Side chain by side chain: an antibody against a Bacillaceae general stress protein

The target is a general stress protein from the bacterial family Bacillaceae, and the sequence used here may represent one domain of it. The binding site is mostly helical, with a glutamate-rich stretch beside a more hydrophobic patch that takes in neighboring loops.

Target sequence: MQKIESVEQFEQLIESGDTFTLLKHSLTCPISQAAYEEYEKFTEENPDEKSYYLTVQDSRPLSTYIAEKYQVKHESPQAFLFHNKVVAWHASHWKITYNTLEKVTEEIK

The binder is an antibody Fv, with this starting sequence: VH: QVQLVQSGAEVKKPGASVKVSCKAFGYNFIFRNIHWVRQAPGQGLEWVGWIYPKSGNTNYAQKFQGRVTMTRDTSISTAYMELSRLRSDDTAVYYCARANRGQIGIAIWGQGTMVTVSS VL: DIQMTQSPSSVSASVGDRVTIACRASESVSDAVNWYQQRPGKAPQLLIYAADNLESGVPSRFSGSGSGTDFTLTINSLQPEDFATYYCQQAESWPMTFGGGTKLEIK

Predicted complex (target, then binder):
């Protein structure tokens, strides 16, 4: 999985038209560390899926931009599936699991 | 079965170091934090830190910063905790532990390793 | 660091009694509180996670409640195997911290 930091990087992904996942990760939150573990397992076992993450501590403007643009309340941890330039799915906290990520990425195909 | 198995009891003198091992079974070792928690005799539980085996990244409680080193060997699914410059108040049972997948509760505990620091 | 203040430090009760153990956080921890049981000479065992979720295999006589700073563990109809020490623990922020423990003794 690849770290992104800026609104410009994020908009380039959206403009590509690709389907991709994005994790908002907080470095200070045990719940977010648990979600990061699930997400990394998902990305390792699904190498054909385009997968990205940001850390809130390093990329607060990007985190805020996403919440405002898509009208999804910021939470941490929070995962998104972007498809056709929109949010197709999102989940927060302990709902971010390997099984959920596999299900939503398979369903979108 | 998911299981954590720790190395045996250690007796050390003040000023020495100790290295406790924690071998993981029944799951993919690299994708879960290993937490270390200690308990002095007759006392409560104290979180020491964690290691994420895939990256080797660590997070230590401030109290142990500078004295604790957590490492792993992914080829044998084993985590290690080394505590240096031992004092008598480091005498405790040291547990390695892991949360369940996608949860914050620490459900999987090793059997504990007694470390005794005495003159 | 977030301090977890647990009360009482000990309680004496009889089989069949209902017991409530309290835990207070020094600042809000949302619902990120876990409860553990520890028998003498054994590792802790998870009972409740995220304030009120019963861990698999834990008897339904155990329950948790609370949010923010004030949390409780309740044991309905005590059984002989419930005489142990109980710990709360916050997982809202690093470092994770435990309460001081409550020793539940047979009367």
């Amino acid at each position: 999985m690849q770290k992104i930091e800026s609104v410009e990087q994020f908009e380039q992904l959206i403009e590509s038209g690709d389907t991709f996942t994005l994790l908002k990760h907080s470095l200070t939150c045990p719940i977010s560390q648990a979600a990061y573990e699930e997400y990394e397992k998902f990305t390792e076992e699904n190498p054909d899926e385009k997968s990205y993450y940001l850390t809130v501590q390093d990329s607060r403007p990007l985190s805020t931009y996403i919440a405002e643009k898509y009208q999804v309340k910021h939470e941490s941890p929070q995962a998104f599936l972007f498809h056709n330039k929109v949010v197709a799915w999102h989940a927060s906290h302990w709902k971010i699991t390997y099984n959920t990520l596999e299900k939503v990425t398979e369903e979108i195909k | 079965q998911v299981q954590l198995v720790q190395s045996g009891a250690e007796v050390k003198k003040p000023g020495a170091s100790v290295k406790v091992s924690c071998k993981a079974f029944g799951y993919n070792f690299i994708f879960r934090n290993i937490h270390w928690v200690r308990q002095a005799p007759g006392q409560g539980l104290e979180w020491v830190g964690w290691i994420y085996p895939k990256s080797g990244n660590t997070n230590y409680a401030q109290k142990f910063q500078g004295r604790v080193t957590m490492t792993r060997d992914t080829s044998i699914s084993t985590a290690y905790m080394e505590l240096s410059r031992l004092r008598s108040d480091d005498t405790a049972v040291y547990y390695c532990a892991r949360a369940n997948r996608g949860q914050i509760g620490i459900a999987i505990w090793g059997q504990g390793t007694m470390v005794t620091v005495s003159s | 660091d977030i301090q977890m203040t647990q009360s009482p430090s000990s309680v004496s009760a009889s089989v069949g009694d209902r017991v409530t153990i309290a835990c207070r956080a020094s600042e809000s921890v949302s619902d990120a509180v876990n409860w553990y049981q520890q028998r003498p000479g054994k590792a802790p065992q998870l009972l409740i996670y995220a304030a009120d979720n019963l861990e698999s295999g834990v008897p339904s006589r155990f329950s948790g409640s609370g949010s923010g700073t004030d949390f409780t563990l309740t044991i309905n109809s005590l059984q002989p195997e419930d005489f142990a020490t109980y710990y709360c623990q916050q997982a809202e922020s690093w470092p994770m911290t435990f309460g001081g423990g409550t020793k539940l003794e047979i009367k």

All structures and binding outcomes here are computed predictions, not experimental measurements.

Binder residues are marked HC for the heavy chain or LC for the light chain, and all others belong to the target. Numbering is sequential along each chain and follows no antibody scheme. Each trial alters the parent sequence, meaning the best design so far, and is compared with it.

At the start, the heavy chain faces the target's charged stretch of E37, E38, E40, K41 and E44. The light chain, along with HC I104, covers the patch formed by target T28, P30, I31 and W94.

In trial 1, HC F31S yields a binder predicted to be looser than the parent sequence. This CDR-H1 phenylalanine rests against target E40, K41 and E44, whereas the serine cannot be placed reliably. Charged side chains have nonpolar stems that a ring can cover, and serine is probably too small for the job. The phenylalanine stays.

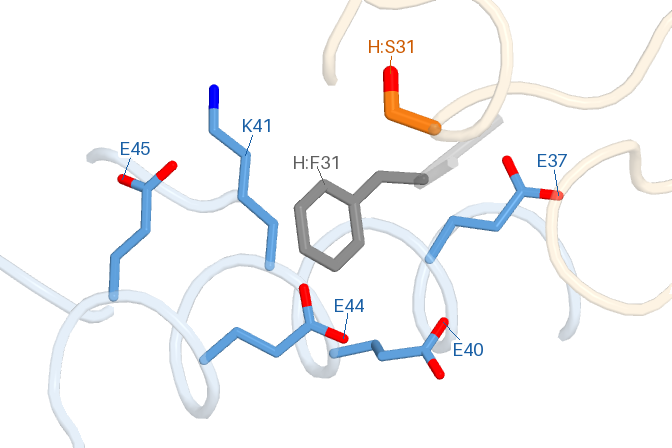
HC F31S, with the old side chain in gray, the new one in orange, and target E37, E40, K41, E44 and E45 in blue. Throughout, dashed lines are the polar contacts of just the one model drawn; only those that persist from model to model count as bonds in the text.

With HC N33S in place in trial 2, the binder is predicted to outbind the parent sequence by a wide margin. The CDR-H1 asparagine hydrogen bonds to target E37 through its backbone and side chain, and also presses against it. Serine keeps the hydrogen bonds without the packing, which suggests that a smaller polar group holds the glutamate with less crowding. HC N33S is carried forward.

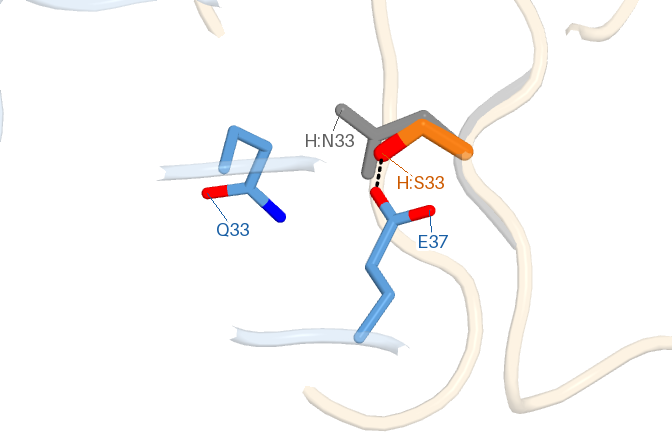
HC N33S beside target Q33 and E37.

The bottom line on trial 3, LC S93F, is poorer predicted binding. This CDR-L3 position only grazes target T28 and P30 with either side chain. Elsewhere, LC A32 gains contact with target I31 and LC W94 with target C29, while LC D31 loses contact with target W94. The ring may add bulk without finding anywhere to bury itself, and it is not kept.

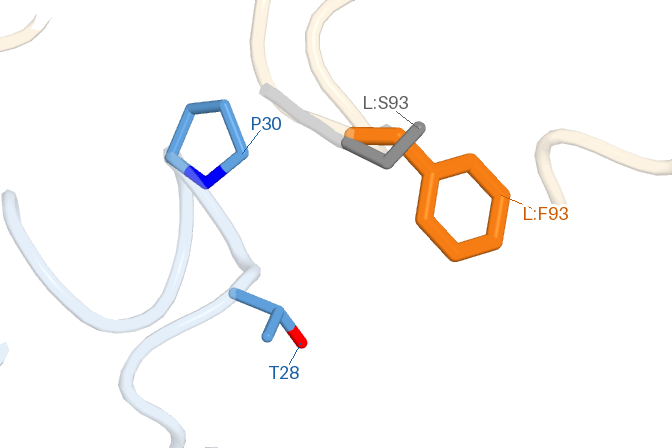
LC S93F beside target T28 and P30.

Trial 4 pairs HC F31K with LC D31R, and the prediction against this target is strongly unfavorable. The lysine trades the ring's broad packing for a salt bridge to target E44, while the CDR-L1 arginine lies against target W94 as the aspartate does. Among other shifts, HC K54 stops packing against target E44 and LC W94 against target Q33. Losing the ring is a plausible cost, but the effects of the two changes cannot be separated. Both are dropped.

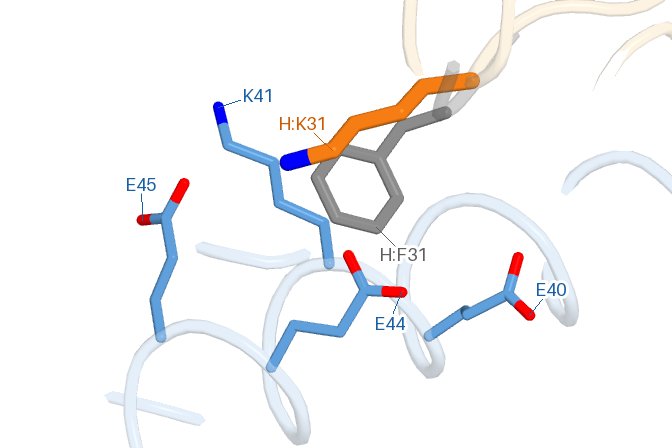
HC F31K with target E40, K41, E44 and E45.

In trial 5, the binder bearing HC R32V far outperforms the parent sequence in the predictions. The CDR-H1 arginine forms a salt bridge with target E38, while valine merely brushes target E37. However, HC R101 in CDR-H3 now takes over the bridge to E38 and settles against target K41. Two arginines may have been competing for one acidic spot, so that removing one lets the other sit better. HC R32V joins the parent sequence, even though HC K54 loses its bridge to target E40 and LC D31 its packing against target W94.

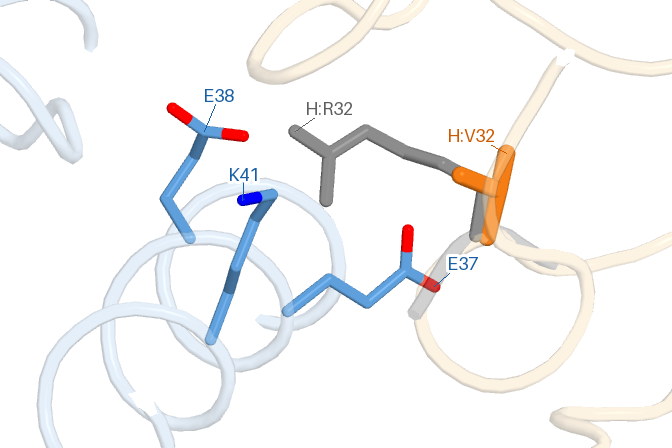
HC R32V with target E37, E38 and K41.

Trial 6 applies HC F31M and LC A91W, yielding a much looser predicted binder. Methionine reaches the same target residues as the phenylalanine, and the CDR-L3 tryptophan turns a faint touch on target P30 and I31 into real packing. HC K54 regains its bridge to target E40, but HC Y52, HC K54 and HC R101 each lose some packing along the helix. One reading is that the added bulk nudges the heavy chain out of position, though neither change is tested alone. Neither is kept.

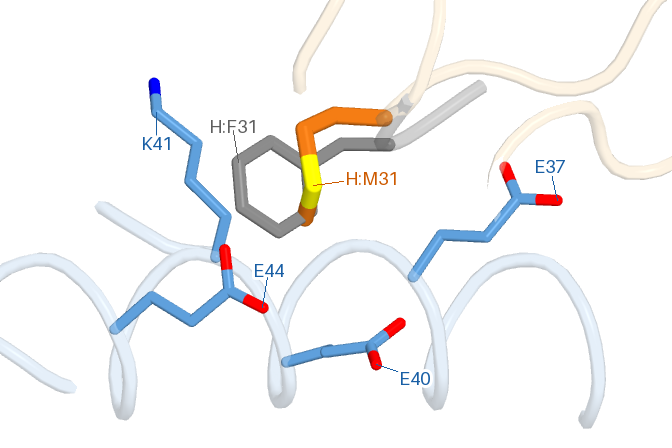
HC F31M with target E37, E40, K41 and E44.

With HC Y52R and HC R101N in place in trial 7, the modelled binder falls far short of the parent sequence. The CDR-H2 tyrosine lies against target Y36 and E37 and hydrogen bonds to E40, whereas arginine offers only a salt bridge to E40. Asparagine at HC 101 gives up the bridge to target E38 and hardly reaches E38 or K41. Both positions lose packing, so either could contribute, and the pair is discarded.

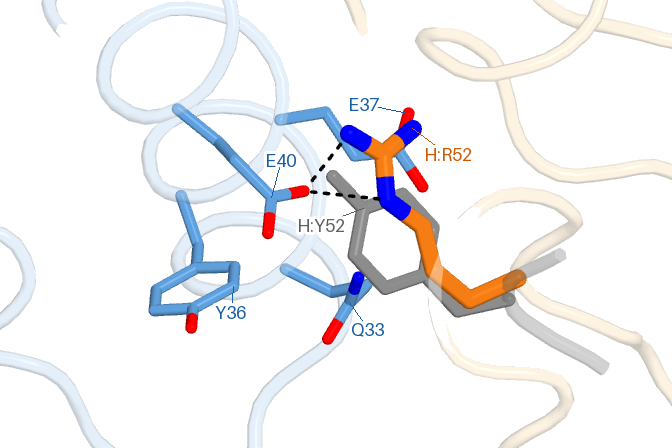
HC Y52R with target Q33, Y36, E37 and E40.

For trial 8, HC I104T with HC I106F, the bottom line is improved predicted binding. Both sit in CDR-H3. Threonine covers target P30, I31 and W94 just as isoleucine does, and HC 106 has no stable contact with the target before or after. In the light chain, LC D31 gains a hydrogen bond to target W94 and LC W94 gains packing against target C29, although HC R101 now sits near the like charge of target K41. The pair may subtly reseat the loops, but neither change can take the credit alone. Both are carried forward.

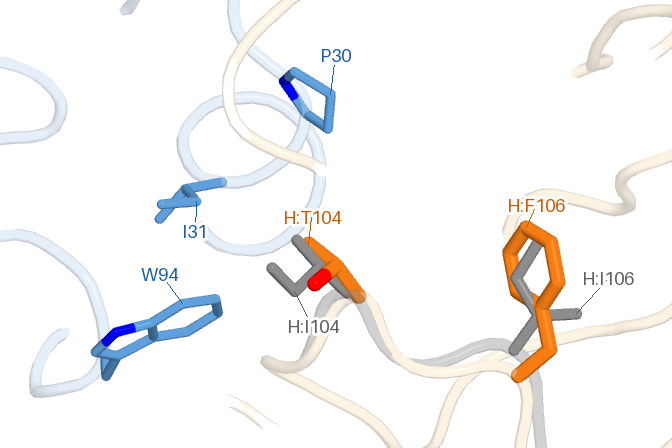
HC I104T and HC I106F with target P30, I31 and W94.

Trial 9 combines HC Y52R with LC S93D, and the computed effect is unfavorable. Arginine again replaces the tyrosine's packing and hydrogen bond with a salt bridge to target E40, and HC F31 loses its contact with E40. The aspartate, like the serine, only skims target T28 and P30. Together with trial 7, this hints that a matching charge is a poor substitute for a ring at HC 52, although the arginine is never tested alone. The parent sequence stands.

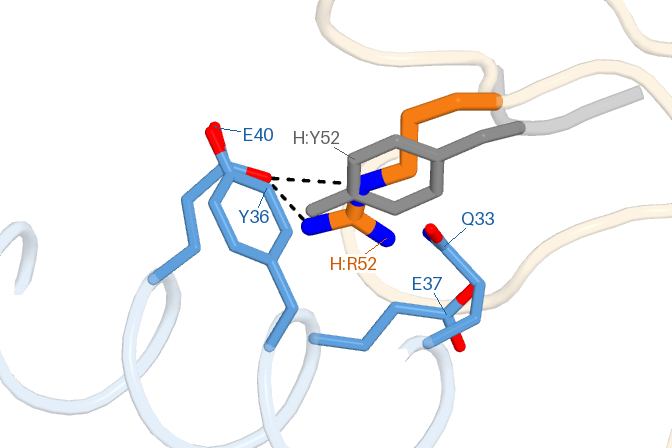
HC Y52R beside target Q33, Y36, E37 and E40.

The binder bearing HC F31Y, in trial 10, is predicted to perform much like the parent sequence. Tyrosine preserves the packing across target E40, K41 and E44 and adds a hydrogen bond to E44. An exposed hydrogen bond has to compete with water, which may be why this one brings no clear gain. Phenylalanine is retained.

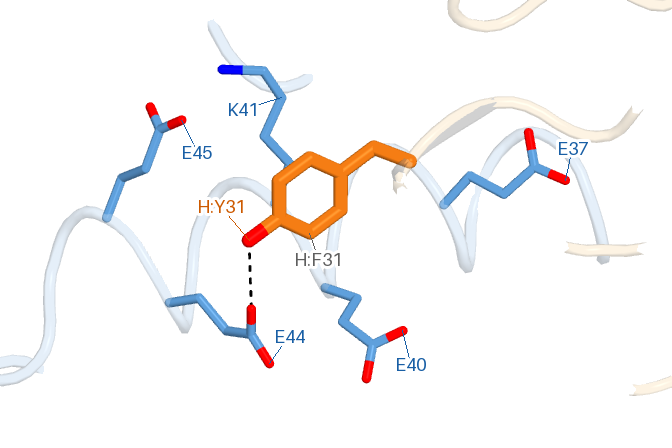
HC F31Y with target E37, E40, K41, E44 and E45.

In trial 11, HC G102Y yields a binder expected to be far looser. The CDR-H3 glycine sits just within reach of target A34, E38 and W94. Tyrosine makes fuller contact with target E38 and T97, but neighboring HC Q103 comes off target W94. The loop probably depends on glycine's small size or its unusual backbone freedom, and the change is rejected.

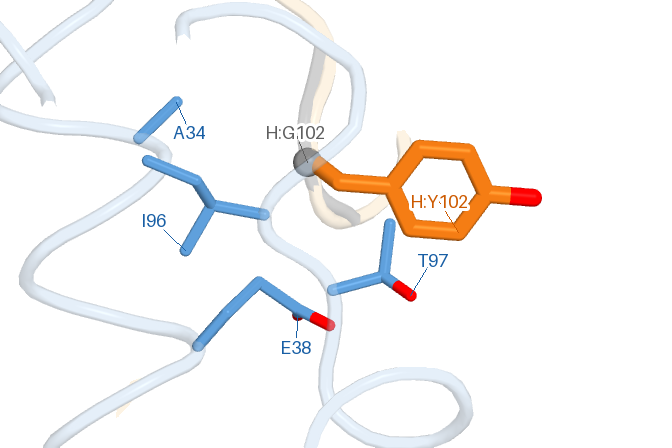
HC G102Y with target A34, E38, I96 and T97.

With HC G102K and HC T104V in place in trial 12, the binder is predicted to trail the parent sequence badly. Lysine scarcely meets target W94 and T97, and valine keeps the threonine's contact with target W94 but loses P30 and I31. HC R101 also loses its bridge to target E38 and its packing against K41. This fits a need for glycine at HC 102, though the valine may share the blame. Neither is adopted.

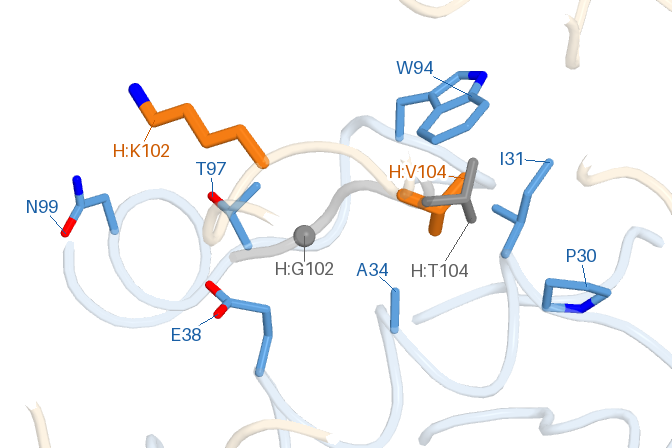
HC G102K and HC T104V with target P30, I31, A34, E38, W94 and T97.

Trial 13, LC S93K, comes down to essentially unaffected predicted binding. Lysine makes the same glancing contact with target T28 and P30 as serine. The position seems to tolerate a long, flexible side chain better than the rigid ring of trial 3, without profiting from it. Serine stays.

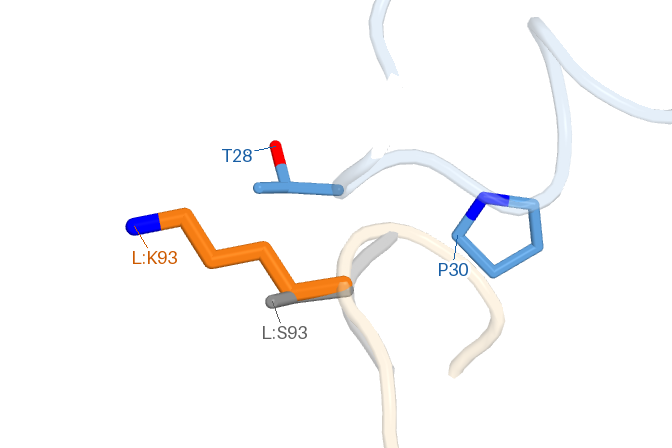
LC S93K beside target T28 and P30.

Trial 14 brings together HC R101Y and LC A91M, with a strongly unfavorable prediction. Tyrosine still lies against target E38 and K41 but cannot form the salt bridge, while methionine leans on target P30. The HC G102 backbone gains a hydrogen bond to target E38, yet HC Q103 loses target W94 and HC T104 loses target P30. The missing charge, crowding around the proline, or both could be responsible. The parent sequence is unchanged.

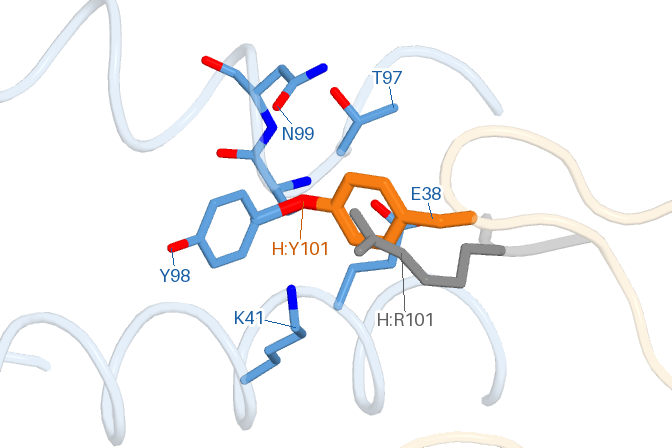
HC R101Y with target E38, K41, T97, Y98 and N99.

In trial 15, the binder bearing LC W94Y performs about like the parent sequence in the predictions. This CDR-L3 tryptophan spans target T28, C29, P30 and Q33, and its backbone hydrogen bonds to that of T28. Tyrosine loses that bond and the Q33 contact but covers the rest, suggesting that a smaller ring over this target loop is enough. The tryptophan remains.

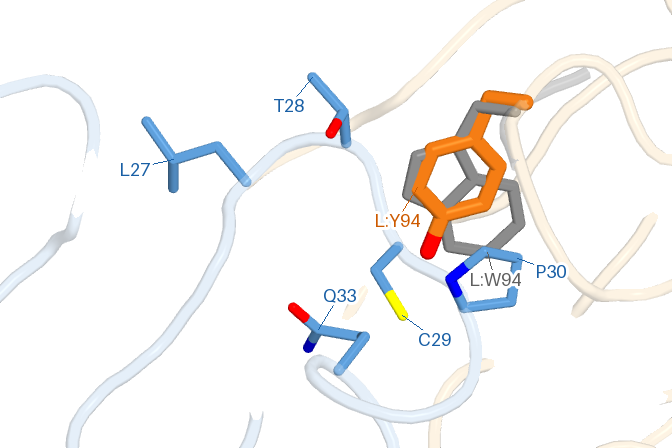
LC W94Y with target L27, T28, C29, P30 and Q33.

HC G102R and LC A32K, applied in trial 16, yield a much looser binder in the model. Arginine reaches target T97, and the CDR-L1 lysine firms up a faint contact with target I31. Meanwhile, HC R101 again loses its bridge to target E38 and its packing against K41, and LC D31 loses its hydrogen bond to target W94. The echo of trial 12 suggests that a positive neighbor displaces HC R101, though the lysine's share is unknown. Both changes are left behind.

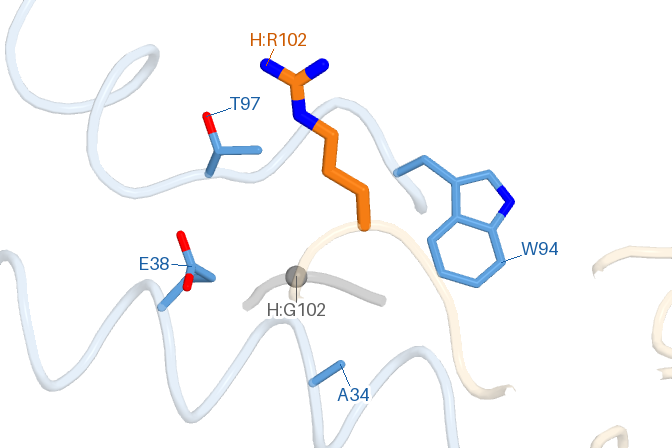
HC G102R with target A34, E38, W94 and T97.

With LC D31Q in place in trial 17, the binder is expected to roughly match the parent sequence. The aspartate's hydrogen bond to target W94 disappears, and glutamine finds no lasting contact. That bond therefore seems to contribute little, and it is unlikely to explain the gain in trial 8 by itself. Aspartate is kept.

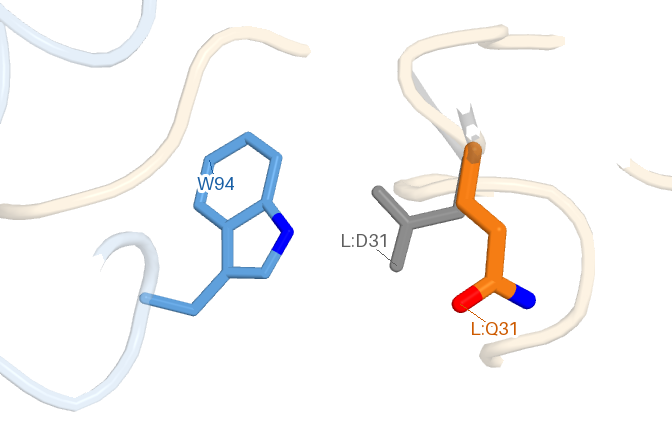
LC D31Q beside target W94.

The bottom line on trial 18, HC Y52F, is little change in predicted binding. Phenylalanine keeps the packing against target Y36, E37 and E40 while giving up the hydrogen bond to E40. As at HC 31, the ring appears to matter more than the hydroxyl. The parent sequence keeps its tyrosine.

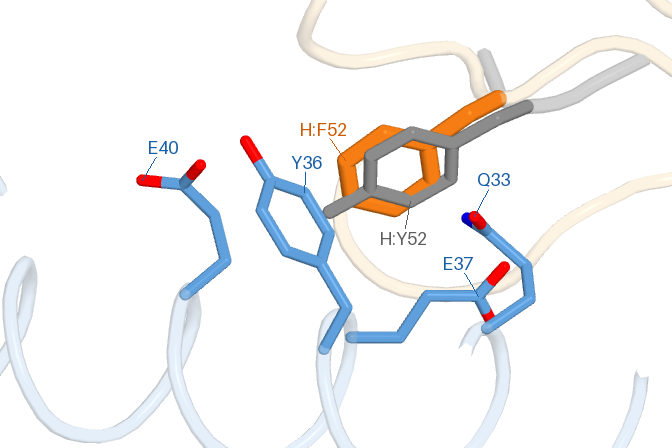
HC Y52F with target Q33, Y36, E37 and E40.

The best design in the series is the one from trial 8, carrying HC R32V, HC N33S, HC I104T and HC I106F. It is predicted to bind far better than the start, and its interface is modelled with confidence.

Final sequence: VH: QVQLVQSGAEVKKPGASVKVSCKAFGYNFIFVSIHWVRQAPGQGLEWVGWIYPKSGNTNYAQKFQGRVTMTRDTSISTAYMELSRLRSDDTAVYYCARANRGQTGFAIWGQGTMVTVSS VL: DIQMTQSPSSVSASVGDRVTIACRASESVSDAVNWYQQRPGKAPQLLIYAADNLESGVPSRFSGSGSGTDFTLTINSLQPEDFATYYCQQAESWPMTFGGGTKLEIK

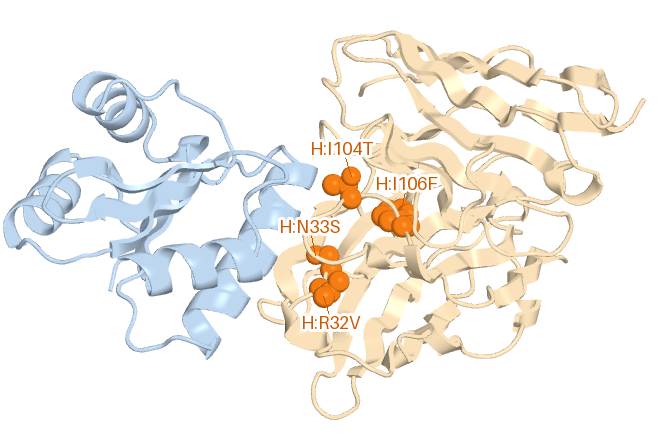
The whole final complex, with the target in pale blue, the binder in pale orange, and the side chains that differ from the start as orange spheres.

Along this target's acidic helix, the predictions favor aromatic cover and a few well-placed polar groups. Phenylalanine or tyrosine suits both HC 31, over target E40, K41 and E44, and HC 52, over target Y36, E37 and E40. A small serine at HC 33 holds target E37, and arginine at HC 101 pairs with target E38 once HC 32 is a neutral valine. HC W50 against target Q33 and HC K54 bridging to target E44 also belong to the interface, though neither is varied.

On the hydrophobic patch, the predictions favor HC T104 over target P30, I31 and W94, in combination with HC F106. Tryptophan or tyrosine serves at LC 94, while HC Q103 and LC A50 meet target W94 and LC M96 meets target P30. There is some latitude for glutamine at LC 31 and lysine at LC 93, though not for phenylalanine at LC 93.

The predictions argue against replacing HC G102 with a large side chain or shrinking HC F31 to serine. On the evidence of paired changes only, they also disfavor trading the rings at HC 31 and HC 52 for flexible or positive side chains, removing HC R101, and enlarging LC A91. A new contact or a complementary charge is no guarantee of better predicted binding here, so judge each change by what happens to its neighbors as well.